# Fitting a minibinder to a CO dehydrogenase flavoprotein C-terminal domain

A phenylalanine on a β-strand is the landmark of this binding site, with side chains from a strand, two helices and a loop of the binder gathered around it. It belongs to a bacterial CO dehydrogenase flavoprotein C-terminal domain-containing protein, of which the sequence below may be a single domain. The binder is a 79-residue miniprotein. All structures and binding effects described here come from computation, and none is an experimental result.

Target sequence: MKPGDIVTAIIFPLPPENYAARYLKLGRNAIGDLAIVGVTALGYPDSSTPSGYAFRLALASVAPTPFVPAPAQTLLADTPISEAVIAEAAEAAMNACTPIDDVRGSARYRKLMVRNLTRQAITAVWEKIRQ

Starting binder sequence: SPRRYVRVPLDELRNSSPEIRARLERVVIIAEVGYPIDEVRADVRNPDGSTRRLGSDEISLEQKRALVAELVRDFRRRN

In silico complex, binder last:
């Protein structure tokens, strides 16, 4: 990319056709509300992983840039998916993030919400891609 | 099988149409989780007003991260 270039479009690779994606946030009023926590989940079949799937996760409002809970992603790649494994991945996401106290909520409250929203997002994605 | 791609014109980020916003949200999720960020490409405007496409090897990883972060921030701020 040369100096003075103006980007007009971004071209993204797509996941395999059987992918699913879900974004969840706490702060349900879309107008004027700051998100307390946001969770983005992407899942797709992946024959290269022991579980047969790959999940990509990002947490918003817990760091200046999207925070990737790598231990949760690794667990979902390495272990056959079940409700118990999904709950364990959500716990790992909660434990991996280090939010701070601010006007949007305490660090403890935000960690608990990360666990809750991550479990919900992974569950929604899993139910779509398992079929 | 060949990798599929989707093109996101940046001027569409300001569009309020429900159909366009729904399509953009799915792409923003892919961008936000960084899947796979090393294959990101871009279109740029030449001085004469025409467009050229940069391959993934013409954009550094740092530049790709910055483009993605700006796109995600702009979309989430508006939606």
């Amino acid at each position: 990319m040369k100096p003075g270039d103006i980007v007009t479009a971004i071209i993204f690779p797509l996941p395999p056709e059987n992918y699913a994606a879900r974004y969840l946030k706490l702060g349900r009023n879309a107008i004027g509300d700051l998100a307390i926590v946001g969770v983005t989940a992407l899942g797709y079949p992946d024959s290269s992983t022991p579980s047969g799937y790959a999940f990509r996760l990002a947490l918003a409002s817990v760091a200046p840039t999207p925070f990737v809970p790598a231990p949760a992603q690794t667990l979902l790649a390495d272990t056959p998916i079940s409700e118990a494994v999904i709950a364990e991945a959500a716990e790992a996401a909660m434990n991996a993030c280090t939010p701070i106290d601010d006007v949007r909520g305490s660090a403890r409250y935000r960690k608990l919400m990360v666990r809750n929203l991550t479990r919900q997002a992974i569950t929604a994605v899993w139910e779509k891609i398992r079929q | 099988s060949p990798r599929r791609y989707v093109r996101v014109p940046l001027d569409e980020l300001r569009n309020s149409s429900p159909e366009i916003r729904a399509r953009l949200e799915r792409v923003v999720i892919i961008a936000e989780v960084g899947y796979p960020i090393d294959e990101v490409r871009a279109d740029v405007r030449n001085p004469d007003g025409s467009t050229r496409r940069l391959g993934s090897d013409e954009i550094s990883l740092e530049q790709k991260r910055a483009l993605v972060a700006e796109l995600v921030r702009d979309f989430r701020r508006r939606n």

The phenylalanine is target F12. Its strand, running from I6 to P13, forms backbone hydrogen bonds with the binder's first and second strands. The binder's second helix lies against a neighboring patch that includes target A21, Y23, T40 and L42. Each design below is made from, and compared with, the best one so far, called the current lead. Substitutions always refer to the binder.

## Design 1: A42V

Replacing A42 with valine leaves predicted affinity essentially unchanged. The alanine, on the binder's second strand, only grazes target V7, A9, I10 and I11. Valine suits a β-strand and is large enough to pack against V7. Elsewhere, however, binder Q63 loses touch with target M1, and binder L71 with target I10, so the gains and losses may cancel. The starting design remains the current lead.

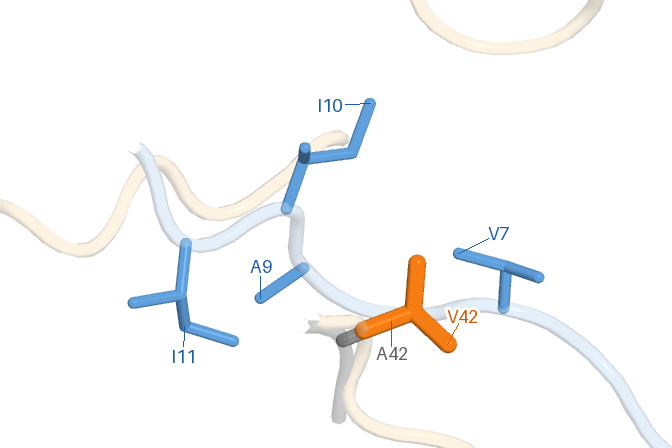
A42V beside target V7, A9, I10 and I11, with the old side chain in gray, the new one in orange and target residues in blue. In every panel, a dashed line is a polar contact in that particular model; the discussion ignores those that don't recur across predictions.

## Design 2: L71F

The L71F substitution is expected to enhance affinity. Position 71 lies on the third helix, and both leucine and phenylalanine pack against target I10 and F12. With the partners unchanged, a plausible explanation is that the broad aromatic ring fills the space beside these hydrophobic residues more completely. The gain comes even though binder I29, I30 and Y35 let go of target R22, Y19 and L42, respectively. This design becomes the current lead.

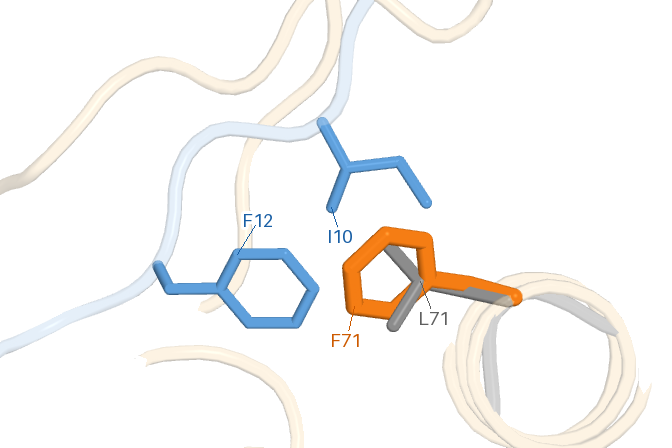
L71F with target I10 and F12.

## Design 3: R41K and R52P

Computed binding holds steady when R41K and R52P are introduced together. On the second strand, lysine keeps the backbone hydrogen bond that R41 makes with target I11 but gives up the side-chain packing. On the third strand, R52 forms a salt bridge with target D5 while sitting close to the like-charged target K2, and proline makes no lasting contact.

Binder R53 takes over the salt bridge to D5, which may cushion the loss. Nearby contacts also shift, with binder V44 trading target I6 and V7 for M1. Neither substitution is kept.

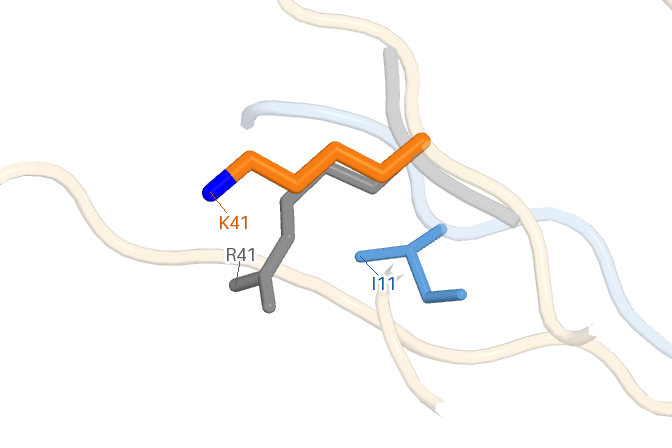
R41K next to target I11.

## Design 4: V40K

Predicted affinity falls with V40K. In the current lead, this loop valine only brushes the target stretch from I10 to P13. The longer lysine reaches target F12, but binder V68 loses its own contact with that ring. Lysine may be disturbing the hydrophobic cluster while bringing a charge into surroundings poorly suited to it. A new contact is therefore not necessarily a gain, and V40 stays.

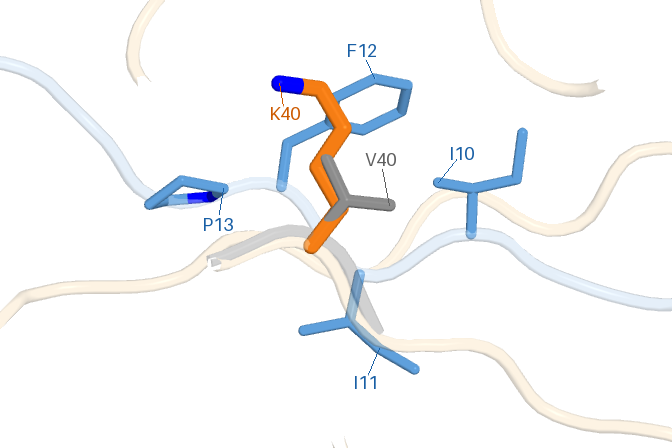
V40K alongside target I10, I11, F12 and P13.

## Design 5: R45L

R45L makes no appreciable difference to predicted affinity. Both residues form a backbone hydrogen bond from the second strand to target I6. Arginine packs against target T8, whereas leucine packs against I6 itself, and binder I30 picks up a contact with target L42. The position appears to tolerate a change of side chain while the strand pairing persists. The current lead keeps R45.

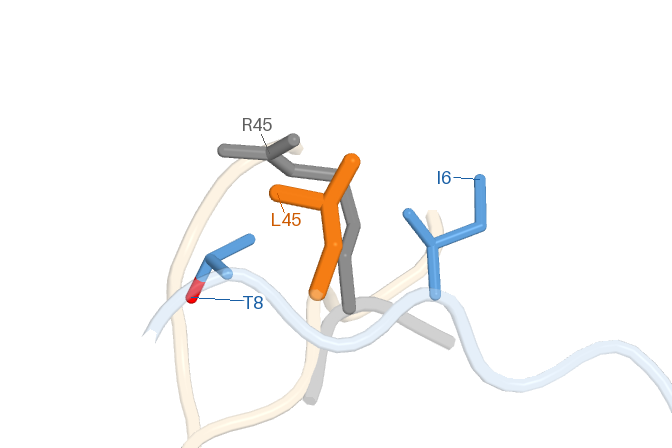
R45L with target I6 and T8.

## Design 6: R4K and R76I

The combination of R4K and R76I is expected to reduce affinity. R4, in the loop before the first strand, packs against target L14 and E17 and hydrogen bonds to the backbone of P15. Lysine preserves the packing and backbone pairing with L14 but loses E17 and P15.

On the third helix, R76 lies against target Y23, an arrangement that suits arginine's flat, charged end. Isoleucine merely skims target G32, and binder I29 also loses contact with Y23. Either substitution could be responsible for the decline, and both are discarded.

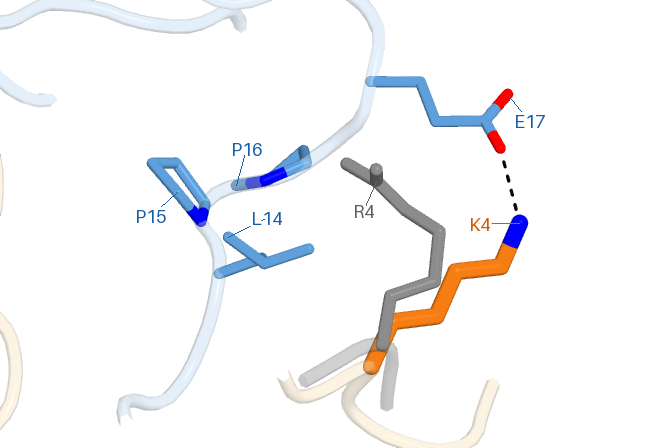
R4K near target L14, P15, P16 and E17.

## Design 7: Q63R

With Q63R, computed binding stays about where it was. Glutamine and arginine at this third-helix position both pack against target M1. Each has a nonpolar stem that can rest against methionine, and the added charge finds no new partner on the target. The substitution is not adopted.

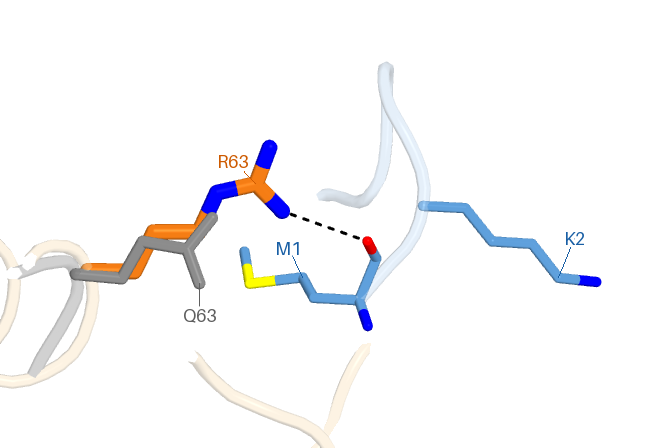
Q63R beside target M1 and K2.

## Design 8: R7N

Predicted affinity is much the same after R7N. Arginine extends from the first strand across target A9 and I11, while the shorter asparagine reaches only I11. The contact with A9 therefore seems to contribute little. The current lead retains R7.

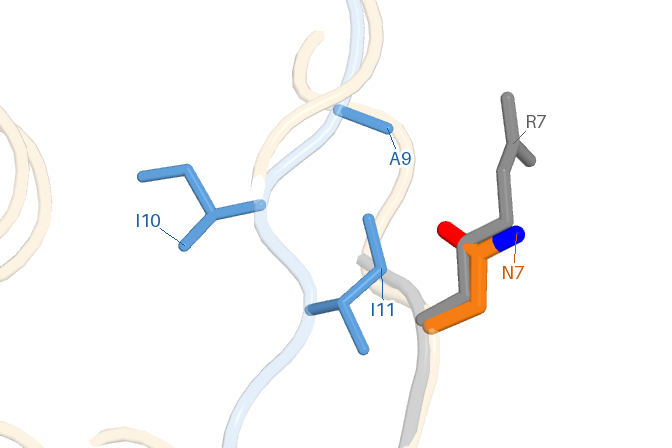
R7N with target A9, I10 and I11.

## Design 9: Y35F and N46Q

Together, Y35F and N46Q neither raise nor lower predicted affinity appreciably. Position 35 is in the loop after the second helix, where phenylalanine reproduces the tyrosine's packing against target L14, P15 and Y44. This suggests that the ring matters more than the hydroxyl group. On the second strand, N46 has no persistent target contact, and glutamine only just reaches target D5.

Binder Y5 loses contact with target F12, and binder R52 loses both its salt bridge to D5 and its proximity to K2. The pair is set aside.

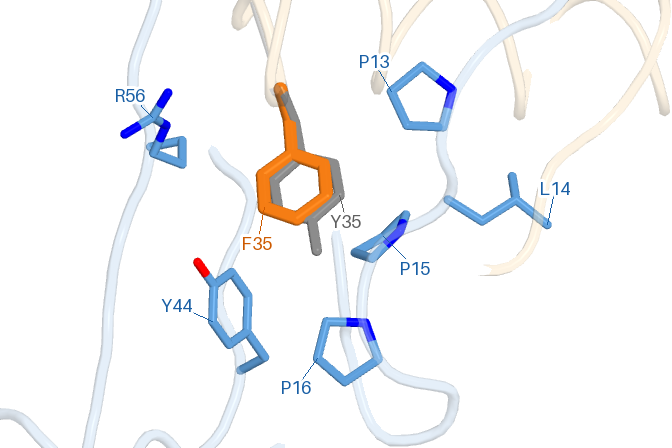
Y35F among target P13, L14, P15, P16, Y44 and R56.

## Design 10: I29A and V33Q

Predicted affinity decreases sharply when I29A is paired with V33Q. Both positions lie on the second helix. I29 packs against target A21, Y23 and T40, whereas alanine makes only glancing contact with A21 and T40. V33 sits against target T40, L42, R56 and L57, and glutamine keeps all of these except T40. Just beyond the helix, binder Y35 shifts from target L14 to P16.

Placing a longer, polar side chain against the leucines may unsettle the helix's fit, although this design cannot separate that effect from the shortening of position 29. Neither change goes forward.

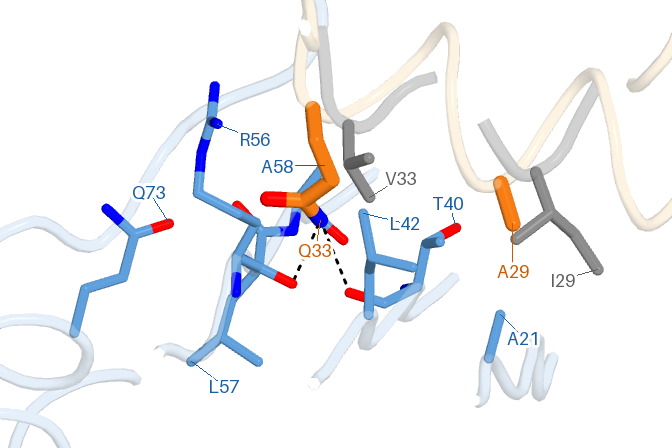
V33Q and I29A with target A21, T40, L42, R56, L57 and A58.

## Design 11: Y5V and V33L

Computed binding goes down steeply with Y5V and V33L. Y5, on the first strand, spans target I11, F12 and P13, and valine no longer reaches the proline. Leucine at position 33 retains all of the valine's partners and adds a hydrogen bond from its backbone to target R56.

The contacts alone do not account for so large a drop. Losing the tyrosine ring may be costly, or the space at position 33 may be too tight for anything longer than valine. Crowding would also fit design 10, but each design carries another substitution. The current lead is unchanged.

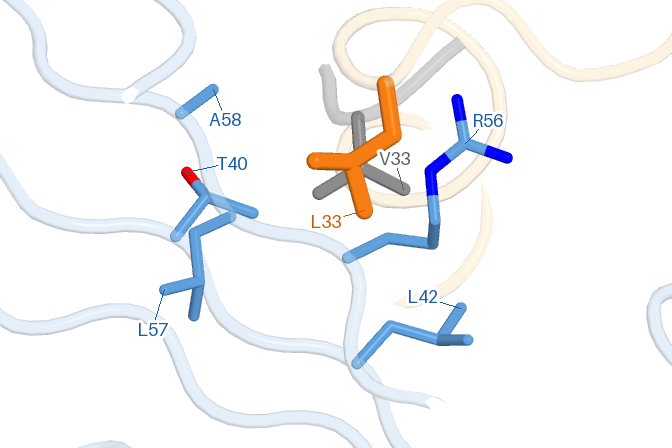
V33L against target T40, L42, R56, L57 and A58.

## Design 12: I29N

Predicted affinity rises with I29N. Asparagine keeps the isoleucine's contact with target T40 but draws back from A21 and Y23. Meanwhile, binder I30 regains its packing against target Y19, and binder Y35 against L42.

The benefit may thus be indirect, with a small polar residue letting the second helix and the following loop settle more favorably. Evidently position 29 does not need a large hydrophobic side chain, which casts further suspicion on V33Q in design 10. This design, carrying L71F and I29N, becomes the current lead.

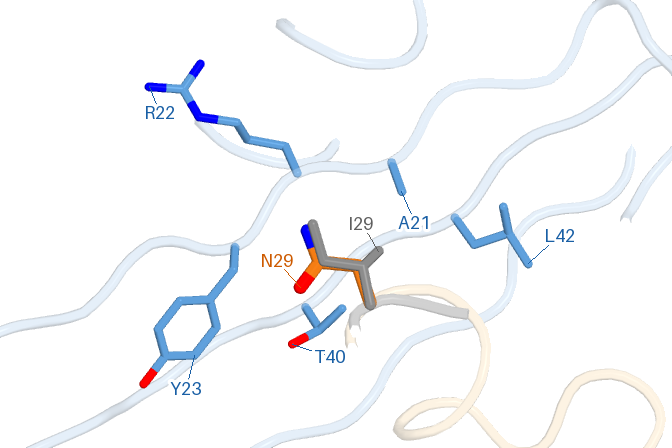
I29N near target A21, R22, Y23, T40 and L42.

## Design 13: R4V and A42M

R4V with A42M has little net effect on computed binding. Valine at position 4, like lysine before it, keeps the packing and backbone hydrogen bond with target L14 while losing P15 and E17. Methionine at position 42 reaches farther than alanine and packs against target V7 and I10. Binder V40 gains contact with target F12, but binder Y35 leaves L14 and binder Q63 leaves M1.

Tolerance of R4V hints that R76I caused the decline in design 6, although methionine could be masking a loss here. Neither substitution is retained.

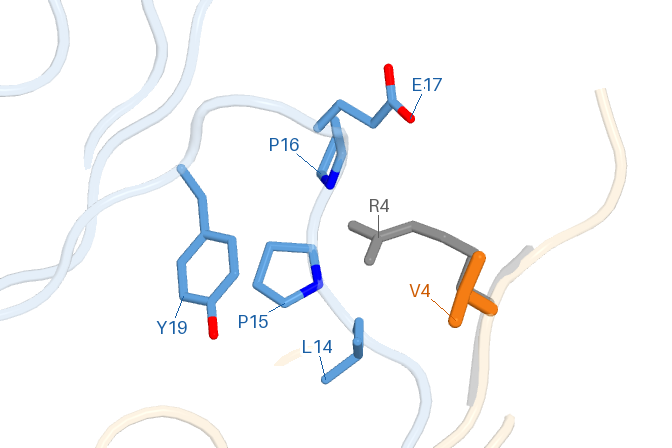
R4V beside target L14, P15, P16, E17 and Y19.

## Design 14: P36D and A42V

Predicted affinity increases when P36D is combined with A42V. Aspartate, in the loop after the second helix, packs against target P13 just as the proline does. Binder Y35 now touches P13 as well, while binder R3 loses that contact. As in design 1, V42 packs against target V7, and binder Q63 parts from M1.

Removing proline's backbone constraint may let the loop fit more closely. Because A42V alone is neutral in design 1, P36D is a likely contributor, but that comparison uses an earlier binder and the substitutions may act together. Both enter the current lead.

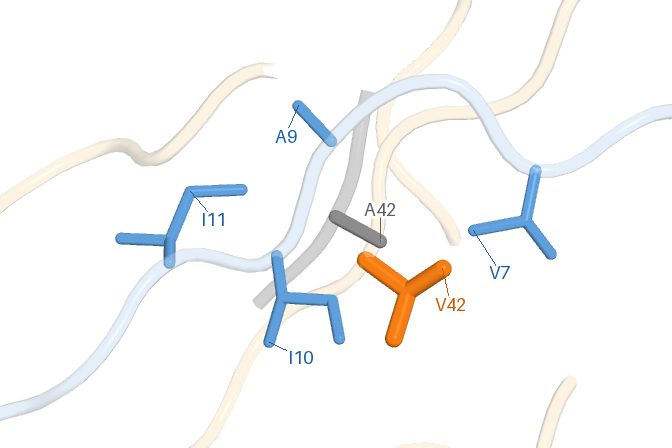
A42V with target V7, A9, I10 and I11.

## Design 15: R45W and R53M

Introducing R45W and R53M leaves predicted affinity about level. Like leucine in design 5, tryptophan keeps the backbone hydrogen bond to target I6 and moves its packing from T8 to I6. On the third strand, methionine gives up the contact between R53 and target I11.

Binder N46 gains hydrogen bonds to target D5 and the backbone of P3, and binder D48 forms a salt bridge with target K2. These bring no net benefit, perhaps because water competes for polar groups near the end of the target chain. The pair is not kept.

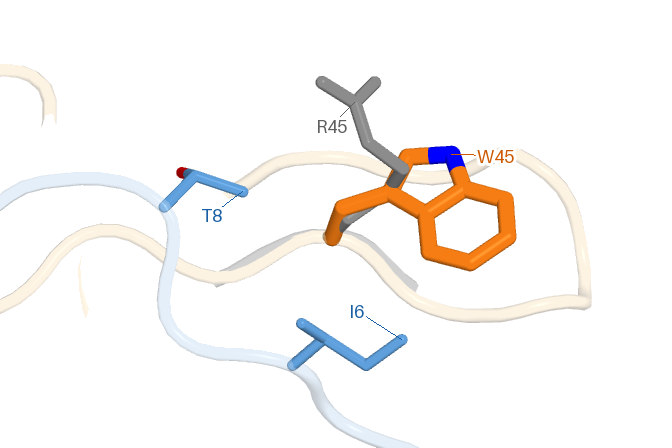
R45W next to target I6 and T8.

## Design 16: E58Y

No clear change in computed binding follows E58Y. The glutamate, in a binder loop, forms a backbone hydrogen bond with target M1, whereas tyrosine has no stable contact with the target. This attachment to the target's first residue seems dispensable. The current lead keeps E58.

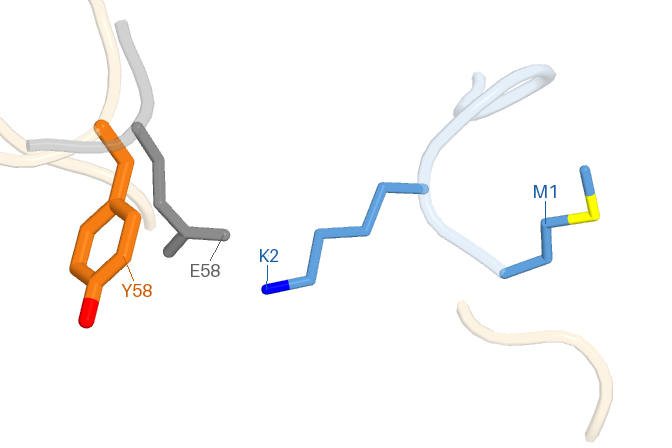
E58Y near target M1 and K2.

## The resulting binder

Design 14 is the best overall, differing from the start by I29N, P36D, A42V and L71F. Its predicted affinity is much higher than that of the starting design, and its interface is modelled with confidence.

Final binder sequence: SPRRYVRVPLDELRNSSPEIRARLERVVNIAEVGYDIDEVRVDVRNPDGSTRRLGSDEISLEQKRALVAEFVRDFRRRN

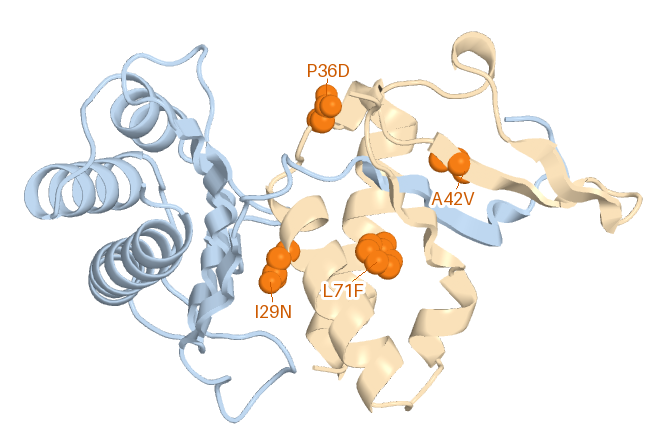
The whole final complex, with the target in pale blue, the binder in pale orange and the side chains that differ from the start as orange spheres.

## What this target wants from a binder

The predictions favor a binder that pairs its backbone with the target from I6 to L14 and surrounds target I10 and F12 with hydrophobic side chains. Binder V8, V27, A31, V68 and F71 form that cluster, with phenylalanine preferred over leucine at position 71. Lysine at the adjacent position 40 is best avoided.

Around the second helix, the favored residues are a small polar asparagine at 29, a compact valine at 33 and an aromatic ring at 35. Aspartate at 36 is favored in combination with valine at 42. It is prudent to keep V33, Y5 against target P13, and R76 against target Y23, since designs replacing them lose predicted affinity, although none of these changes is tested alone.

Positions 7, 41, 45, 52, 53, 58 and 63 accept the substitutions tried, and extra polar contacts near the target's N-terminus bring no evident reward. The predictions favor preserving the strand pairing and refining the fit around F12 and the second helix over simply adding contacts.